Sequence edits to an antibody Fv against ribosomal protein S6

The target was 30S ribosomal protein S6 from a fungus of uncertain classification. The site was a surface where helices lie beside β-strands, mixing hydrophobic and charged side chains.

Target sequence: MPFYELVCISRARLSEPNLADLLRKTATQVMERGGVVRGFENMGEQALPYRMKRHQTYHSEGRYWLMHFDANPNTLTTMDAKLRVDPRVIRHTFIKLGSKLEDVVARPDKT

Starting Fv: VH: EVQLVESGGGLVQPGGSLRLSCAASGFSISLYFMSWVRQAPGKGLEWVSLIDILEQTSYADSVKGRFIISRDNSKNTLYLQMNSLRAEDTAVYYCARRGRSLAFDVWGQGTTVTVSS VL: DIQLTQSPSFLSASVGDRVTITCRASQGIGRYLAWYQQKPGKAPKLLIYGASSLQSGVPSRFSGSGSGTEFKLTISSLQPEDFATYYCQQSYGPTTFTFGQGTRLEIK

Backbone model:
């Protein structure tokens, strides 16, 4: 099962329960399809590099967070669709880190 | 100012129970993975337990079935319920916050648990 | 599970020395390795995260390197306050988080 990183920018100043709900729903999609969530990183609220329009609203700040997970590629399609329509999400990007846990851990460190 | 403060340690007999508390300030524990790490006298660090933002839990094999990690978001407090205590559970218990690259970036000062007959 | 072995377990050095501590993992862990400093009676303090990234407030004489299975912590010019025990820690495993056995650094 490939290893991925989700980088997500959500709306700034979401209430604690609202942000937790977003993270929970995202993790649940991975686990319901047989994947494994390894962890989240909360990177706090930050100014965006440029003003972004999303869901008919302009944003100049966002809440940055990451999720590390193992999943089949088909799971990413479902996650992408859900994140794209969620009004709390400004931007998201999937980064493939490896095709198996062994491949990721054996890979030379680079870039 | 980000801070973690443990309490609830003490002397207990084998087979007994204790509940540790870790009060957080300067951040919300509901948005972070939180962990307990212990250190026996004169020994190294040993990870004990983790709770994620979905309140899913994981435990080291040495404590599985005896310890229960939990949290109360309204009090911004992490707990460790320790049951069926053994002499090898004697340690300083730290709570810790998971940060960047999944490292533990914030630690409390620790609370001491002594299991002795 | 992933085991971490530090070498040396004990090191005696003088102020001003360059010191290197090695951490070896039983399997590849990418860059998911952290280094901590601990002084007697105190909590551990994060020095390095992600194998090589310096935590805020940590002096630049500390540096980390490596990936995969072999990692190093280097202190470029040892200061009196650097005499402590150092631990590596892997955070790669989904259900386990292991520490190295520690390296005690003492004044010669």

All structures and changes in binding were computed, and none was measured. Numbering is sequential along each chain and follows no antibody scheme.

In the starting model, heavy-chain L31, I53 and L54 lay against the target's helices, while heavy-chain F33 covered target R38, G39 and F40. Light-chain Y32 and Y92 met target F3. Each mutant was built on, and compared with, the best design so far, called the baseline.

1. With heavy-chain S30E and S101G, predicted binding came out stronger than for the starting Fv. In CDR-H1, S30 had made no lasting contact, whereas the longer, negatively charged glutamate reached target A20 and formed a salt bridge with target R24. In CDR-H3, G101 kept the backbone hydrogen bond to target E41, which needs no side chain. The salt bridge was a plausible cause, though not isolated. Both edits entered the baseline.

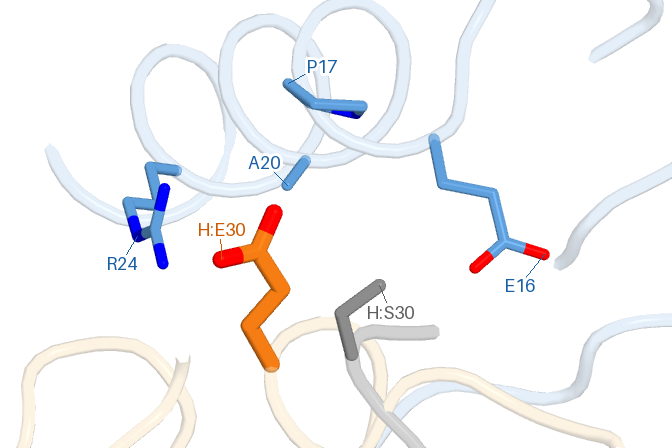
Heavy-chain S30E near target A20 and R24, with the old side chain gray, the new one orange and target residues blue. Here and below, any dashes link polar atoms that lie close in one sampled model; only those that persist from model to model count as bonds in the text.

2. For the mutant with heavy-chain I53D and light-chain G28L, predicted binding strength shrank sharply. I53 in CDR-H2 had nestled against target L23, R24 and F40, while light-chain G28 had no stable contact. The mutant could not be placed reliably, perhaps because burying a carboxylate beside leucine and phenylalanine is costly.

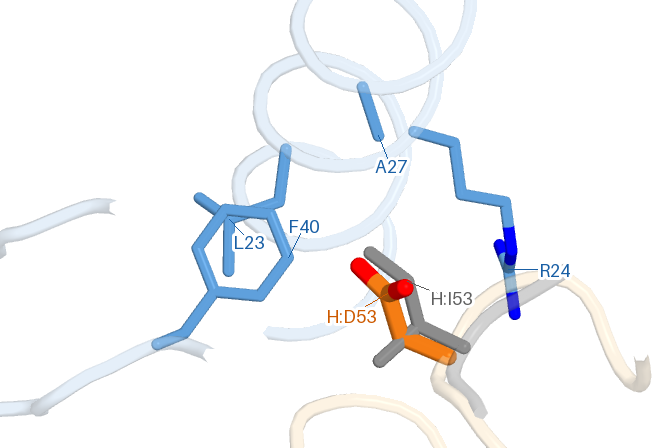
Heavy-chain I53D, overlaid on the baseline pose, with target L23, R24 and F40.

3. Following heavy-chain E30W and R98V, the target was predicted to be bound far worse than by the baseline. No trustworthy pose emerged. Tryptophan could not replace E30's salt bridge to target R24, but losing R98, which had grazed target R38 and F40 from CDR-H3, may also have mattered.

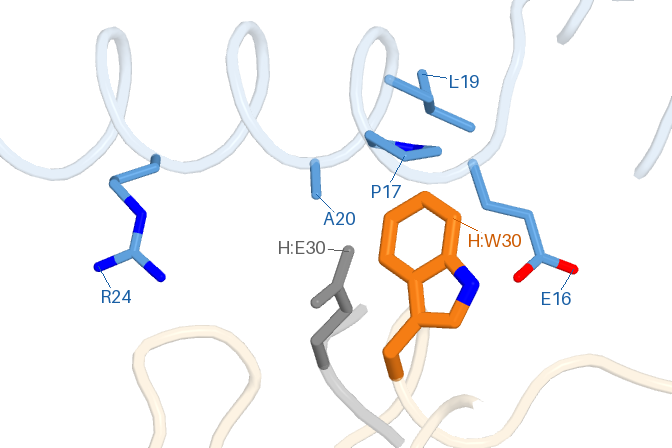
Heavy-chain E30W with target E16, A20 and R24.

4. Had heavy-chain L31Y and I53N been made, binding would probably have been badly compromised, according to the prediction. L31 had rested on target E16, L19 and A20, and I53 on the patch around target L23 and F40. The pose became uncertain, so extra bulk at the first position and polarity at the second were both suspects.

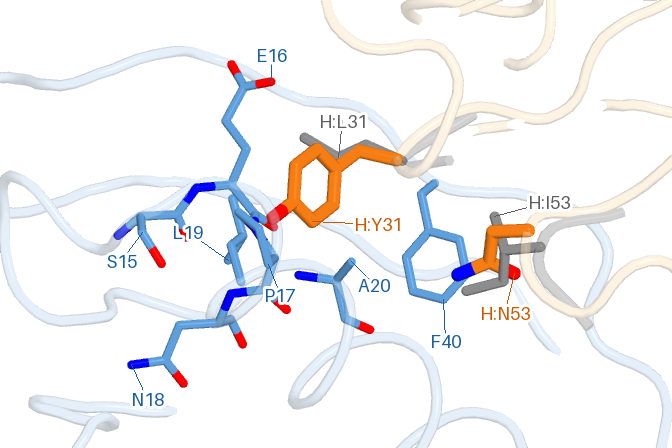
Heavy-chain L31Y and I53N, overlaid on the baseline pose, with target E16, L19, A20 and F40.

5. For predicted binding, heavy-chain I53Y with R100E was very harmful. No dependable pose was found. Tyrosine may have been too large for isoleucine's place beside target L23 and F40. The charge reversal in CDR-H3 could also have repelled target E41, which R100 had brushed.

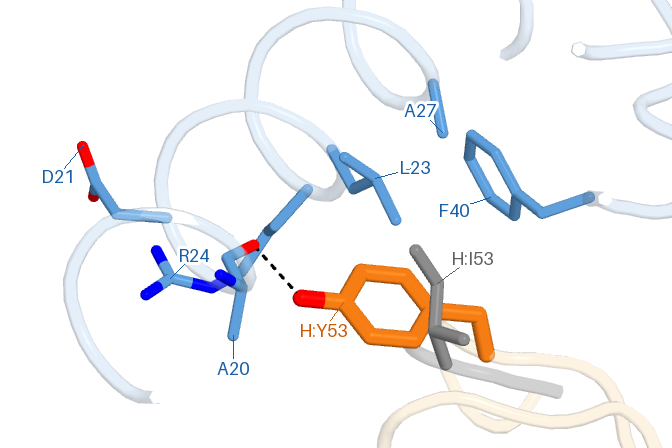
Heavy-chain I53Y with target L23, R24, A27 and F40.

6. With heavy-chain Q56I and R100P, computed binding came out weaker than for the baseline. Both positions actually made fuller contact than before, I56 with target M31 and P100 with target E41. However, light-chain P94 lost its contact with target R38, and the new proline may have constrained CDR-H3. Closer local packing did not guarantee a better interface.

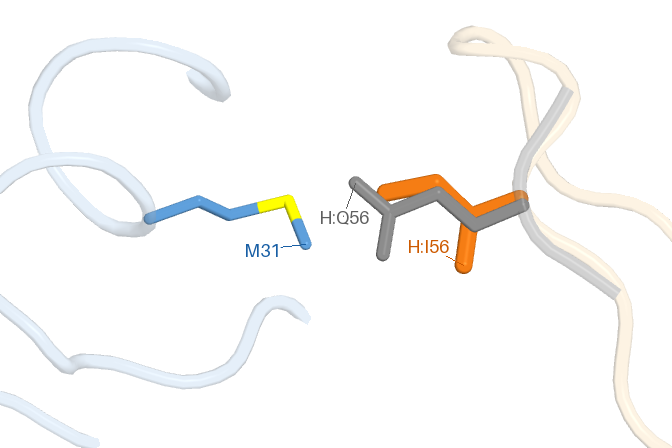
Heavy-chain Q56I beside target M31.

7. For the heavy-chain F27T and S28E mutant, modelled binding strength fell. Position 27 had no regular target contact either way, and position 28 stayed against target E16. Two neighbouring glutamates may have repelled each other, or removing the phenylalanine may have loosened CDR-H1.

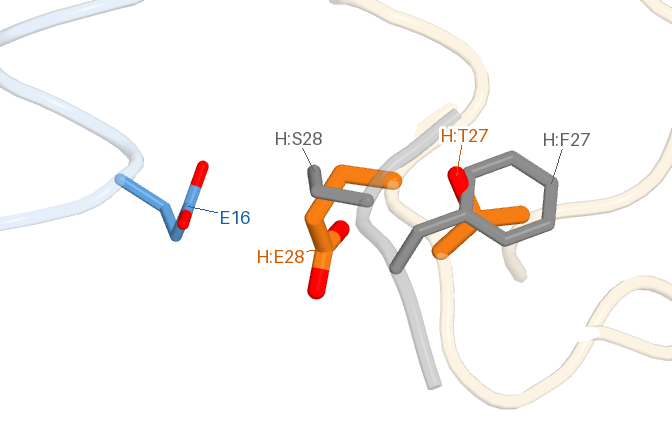
Heavy-chain F27T and S28E near target E16.

8. Following heavy-chain L31Y and L54I, the target was expected to be bound much less well. The leucines had lain along the helices, L31 around target L19 and L54 against target R24, A27 and M31. As with the earlier L31Y mutant, no reliable pose remained. That cast suspicion on tyrosine, although isoleucine's different branching may also have fitted poorly.

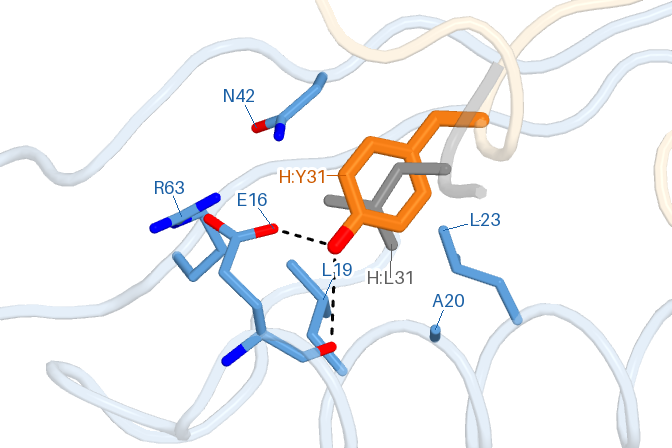
Heavy-chain L31Y with target E16, L19, A20 and N42.

9. Had heavy-chain I53L and L102W been made, binding would probably have suffered, the modelling suggested. L53 kept target L23 and F40 and the backbone hydrogen bond to target R24, but lost its packing against that arginine. In CDR-H3, W102 retained target R38 and H68 while trading G39 for F3, and heavy-chain F33 lost target V37. These hydrophobic replacements preserved a pose but apparently fitted less neatly.

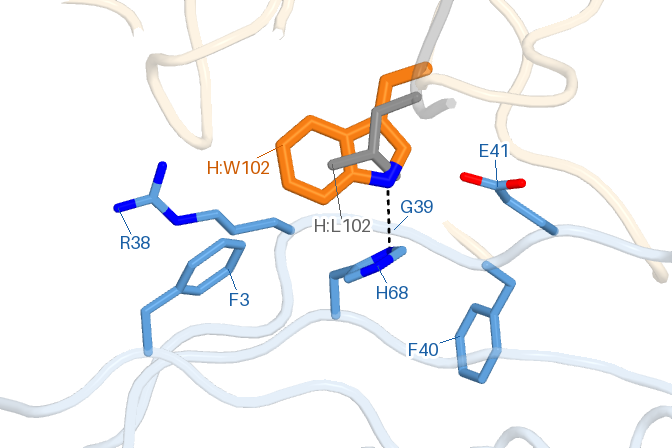
Heavy-chain L102W with target F3, R38, G39 and H68.

10. For computed binding, heavy-chain F33L with D52S was severely damaging. F33 had spanned the target strand from V37 to F40, whereas D52 had only skimmed target M31. The mutant had no convincing pose. Losing the broad aromatic face seemed the likelier cause, although D52 might have helped shape CDR-H2.

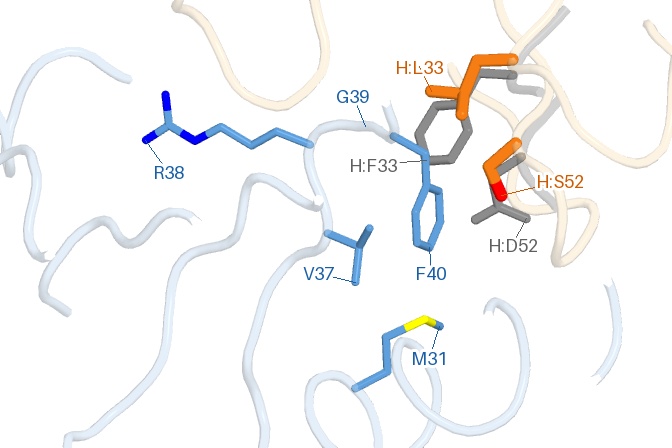
Heavy-chain F33L and D52S with target M31 and V37 to F40.

11. With heavy-chain E55G and R100L, predicted binding came out stronger than for the baseline. Position 55 remained without a stable contact, and L100 only brushed target E41, as the arginine had. Elsewhere, heavy-chain L31 gained a backbone hydrogen bond to target N42. The edited residues' own contacts did not explain the gain, so the loops may have settled differently. Both edits were carried forward.

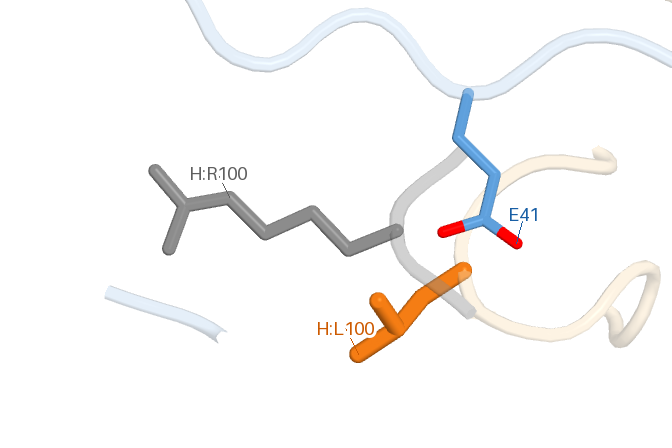
Heavy-chain R100L beside target E41.

12. For the heavy-chain S28T and E30S mutant, predicted binding strength dropped steeply. T28 added a hydrogen bond to its existing neighbour, target E16. But returning to S30 removed the contact with target A20 and the salt bridge to target R24, and heavy-chain L31 lost its bond to target N42. Together with the first mutant, this pointed to the value of glutamate here.

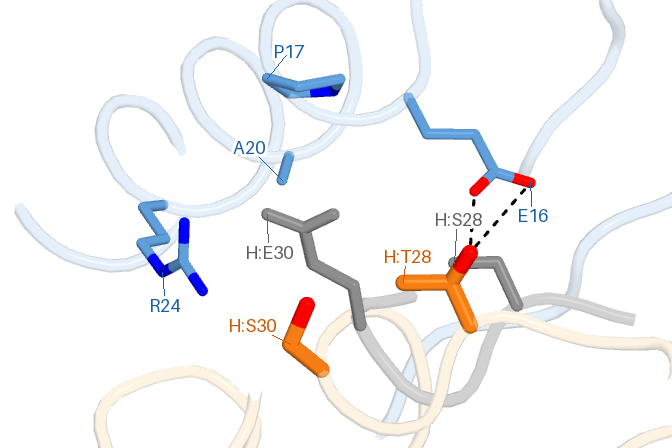
Heavy-chain S28T and E30S with target E16, A20 and R24.

13. Following heavy-chain S58Y and light-chain Y32F, the target was predicted to be bound better than by the baseline. Y58 just reached target M31, where serine had made no lasting contact. In CDR-L1, Y32 had by then been resting on target F3 alone, while F32 met both F3 and H68. Dropping the hydroxyl may have suited this aromatic patch, though the pose also moved. Both edits were kept.

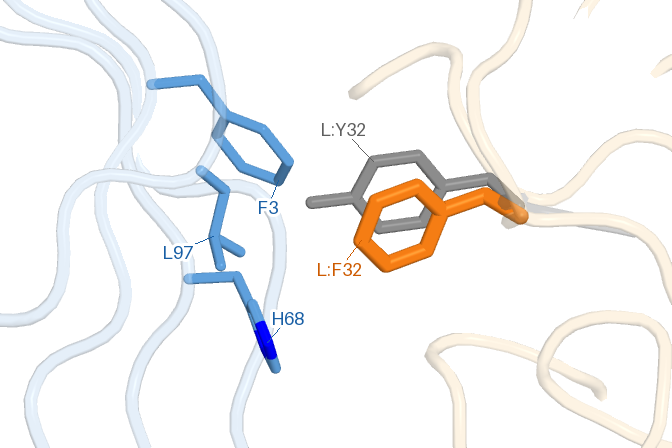
Light-chain Y32F with target F3, H68 and L97, the old binder overlaid on the new pose.

14. Had light-chain P94I and F97L been made, binding would probably have improved, by the same computation. In CDR-L3, I94 kept proline's contact with target R38 but lost target V36, and position 97 had no persistent contact before or after. The benefit was possibly indirect: as the Fv shifted, heavy-chain L54 picked up target A27, and light-chain Y92 gained a hydrogen bond to target R38 and packing against target L101. Both edits joined the baseline.

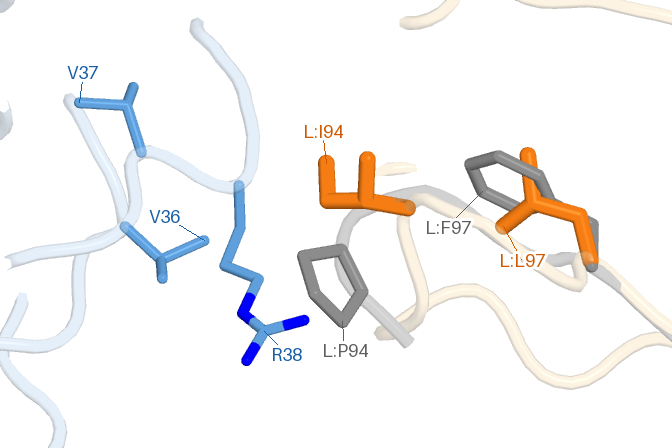
Light-chain P94I and F97L with target V36 to R38, the old binder overlaid on the new pose.

15. For modelled binding, heavy-chain Y32S with L100K was highly detrimental. K100 lay more closely against target E41 than leucine had, but the small S32 lost tyrosine's contact with target N42. The pose moved, separating heavy-chain S28 from target E16 and breaking hydrogen bonds from heavy-chain L31 to target N42 and from light-chain Y92 to target R38. New packing against target R24 and V36 evidently did not compensate.

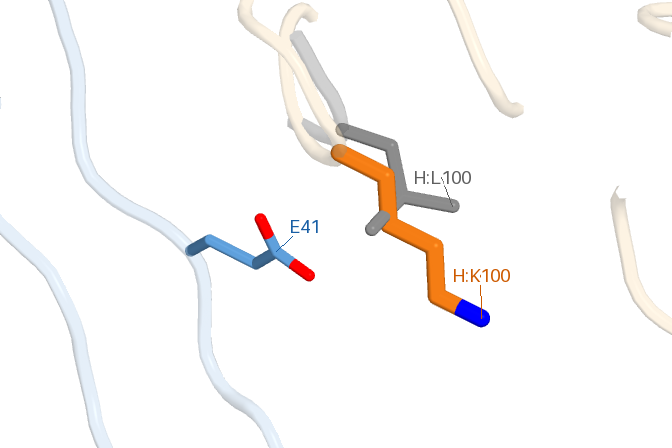
Heavy-chain L100K beside target E41.

16. With light-chain G30L and T96P, predicted binding came out stronger than for the baseline. G30 in CDR-L1 had only grazed target L101 and V104, whereas leucine settled against target F3 and V104, plausibly covering more hydrophobic surface. Position 96 had no regular contact in either form. As the pose adjusted, heavy-chain L31 gained target E16, and light-chain Y92 lost its recently gained hydrogen bond to target R38. Both edits were retained.

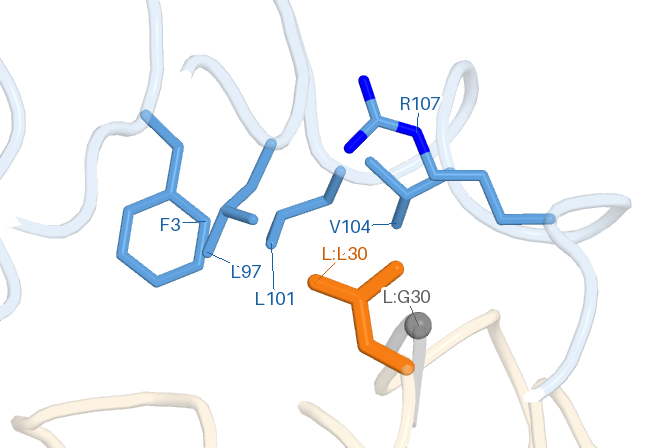
Light-chain G30L with target F3, L101 and V104.

That last mutant was the best overall, with a confidently modelled interface and far better predicted binding than the start. It carried heavy-chain S30E, E55G, S58Y, R100L and S101G, plus light-chain G30L, Y32F, P94I, T96P and F97L.

Final Fv: VH: EVQLVESGGGLVQPGGSLRLSCAASGFSIELYFMSWVRQAPGKGLEWVSLIDILGQTYYADSVKGRFIISRDNSKNTLYLQMNSLRAEDTAVYYCARRGLGLAFDVWGQGTTVTVSS VL: DIQLTQSPSFLSASVGDRVTITCRASQGILRFLAWYQQKPGKAPKLLIYGASSLQSGVPSRFSGSGSGTEFKLTISSLQPEDFATYYCQQSYGITPLTFGQGTRLEIK

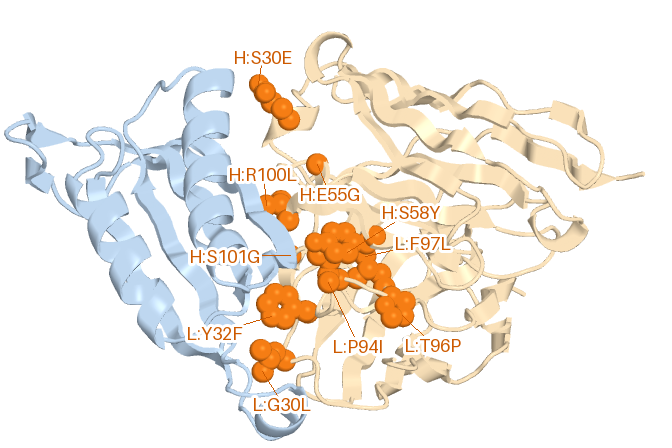
The whole final complex, with the target pale blue, the binder pale orange and side chains that differ from the start as orange spheres.

Because edits came in pairs, preferences at single positions remained inferences. Along the target's helices, the predictions favored an acidic heavy-chain E30 facing target R24, with aliphatic heavy-chain L31, I53 and L54 covering target L19, L23 and M31. Over the strands, they favored aromatic heavy-chain Y32 and F33 against target N42 and V37 to F40, with a moderately sized heavy-chain L102 alongside. Around target F3, H68, L101 and V104, they favored the hydrophobic surfaces of light-chain L30, F32 and Y92.

The predictions disfavored mutants with charged, polar or aromatic residues at heavy-chain 53, tyrosine at heavy-chain 31, smaller side chains at heavy-chain 32 or 33, or new acids beside target E16 or E41. They also argued against giving up the salt bridge to target R24, or trading established contacts for a closer fit at a single spot.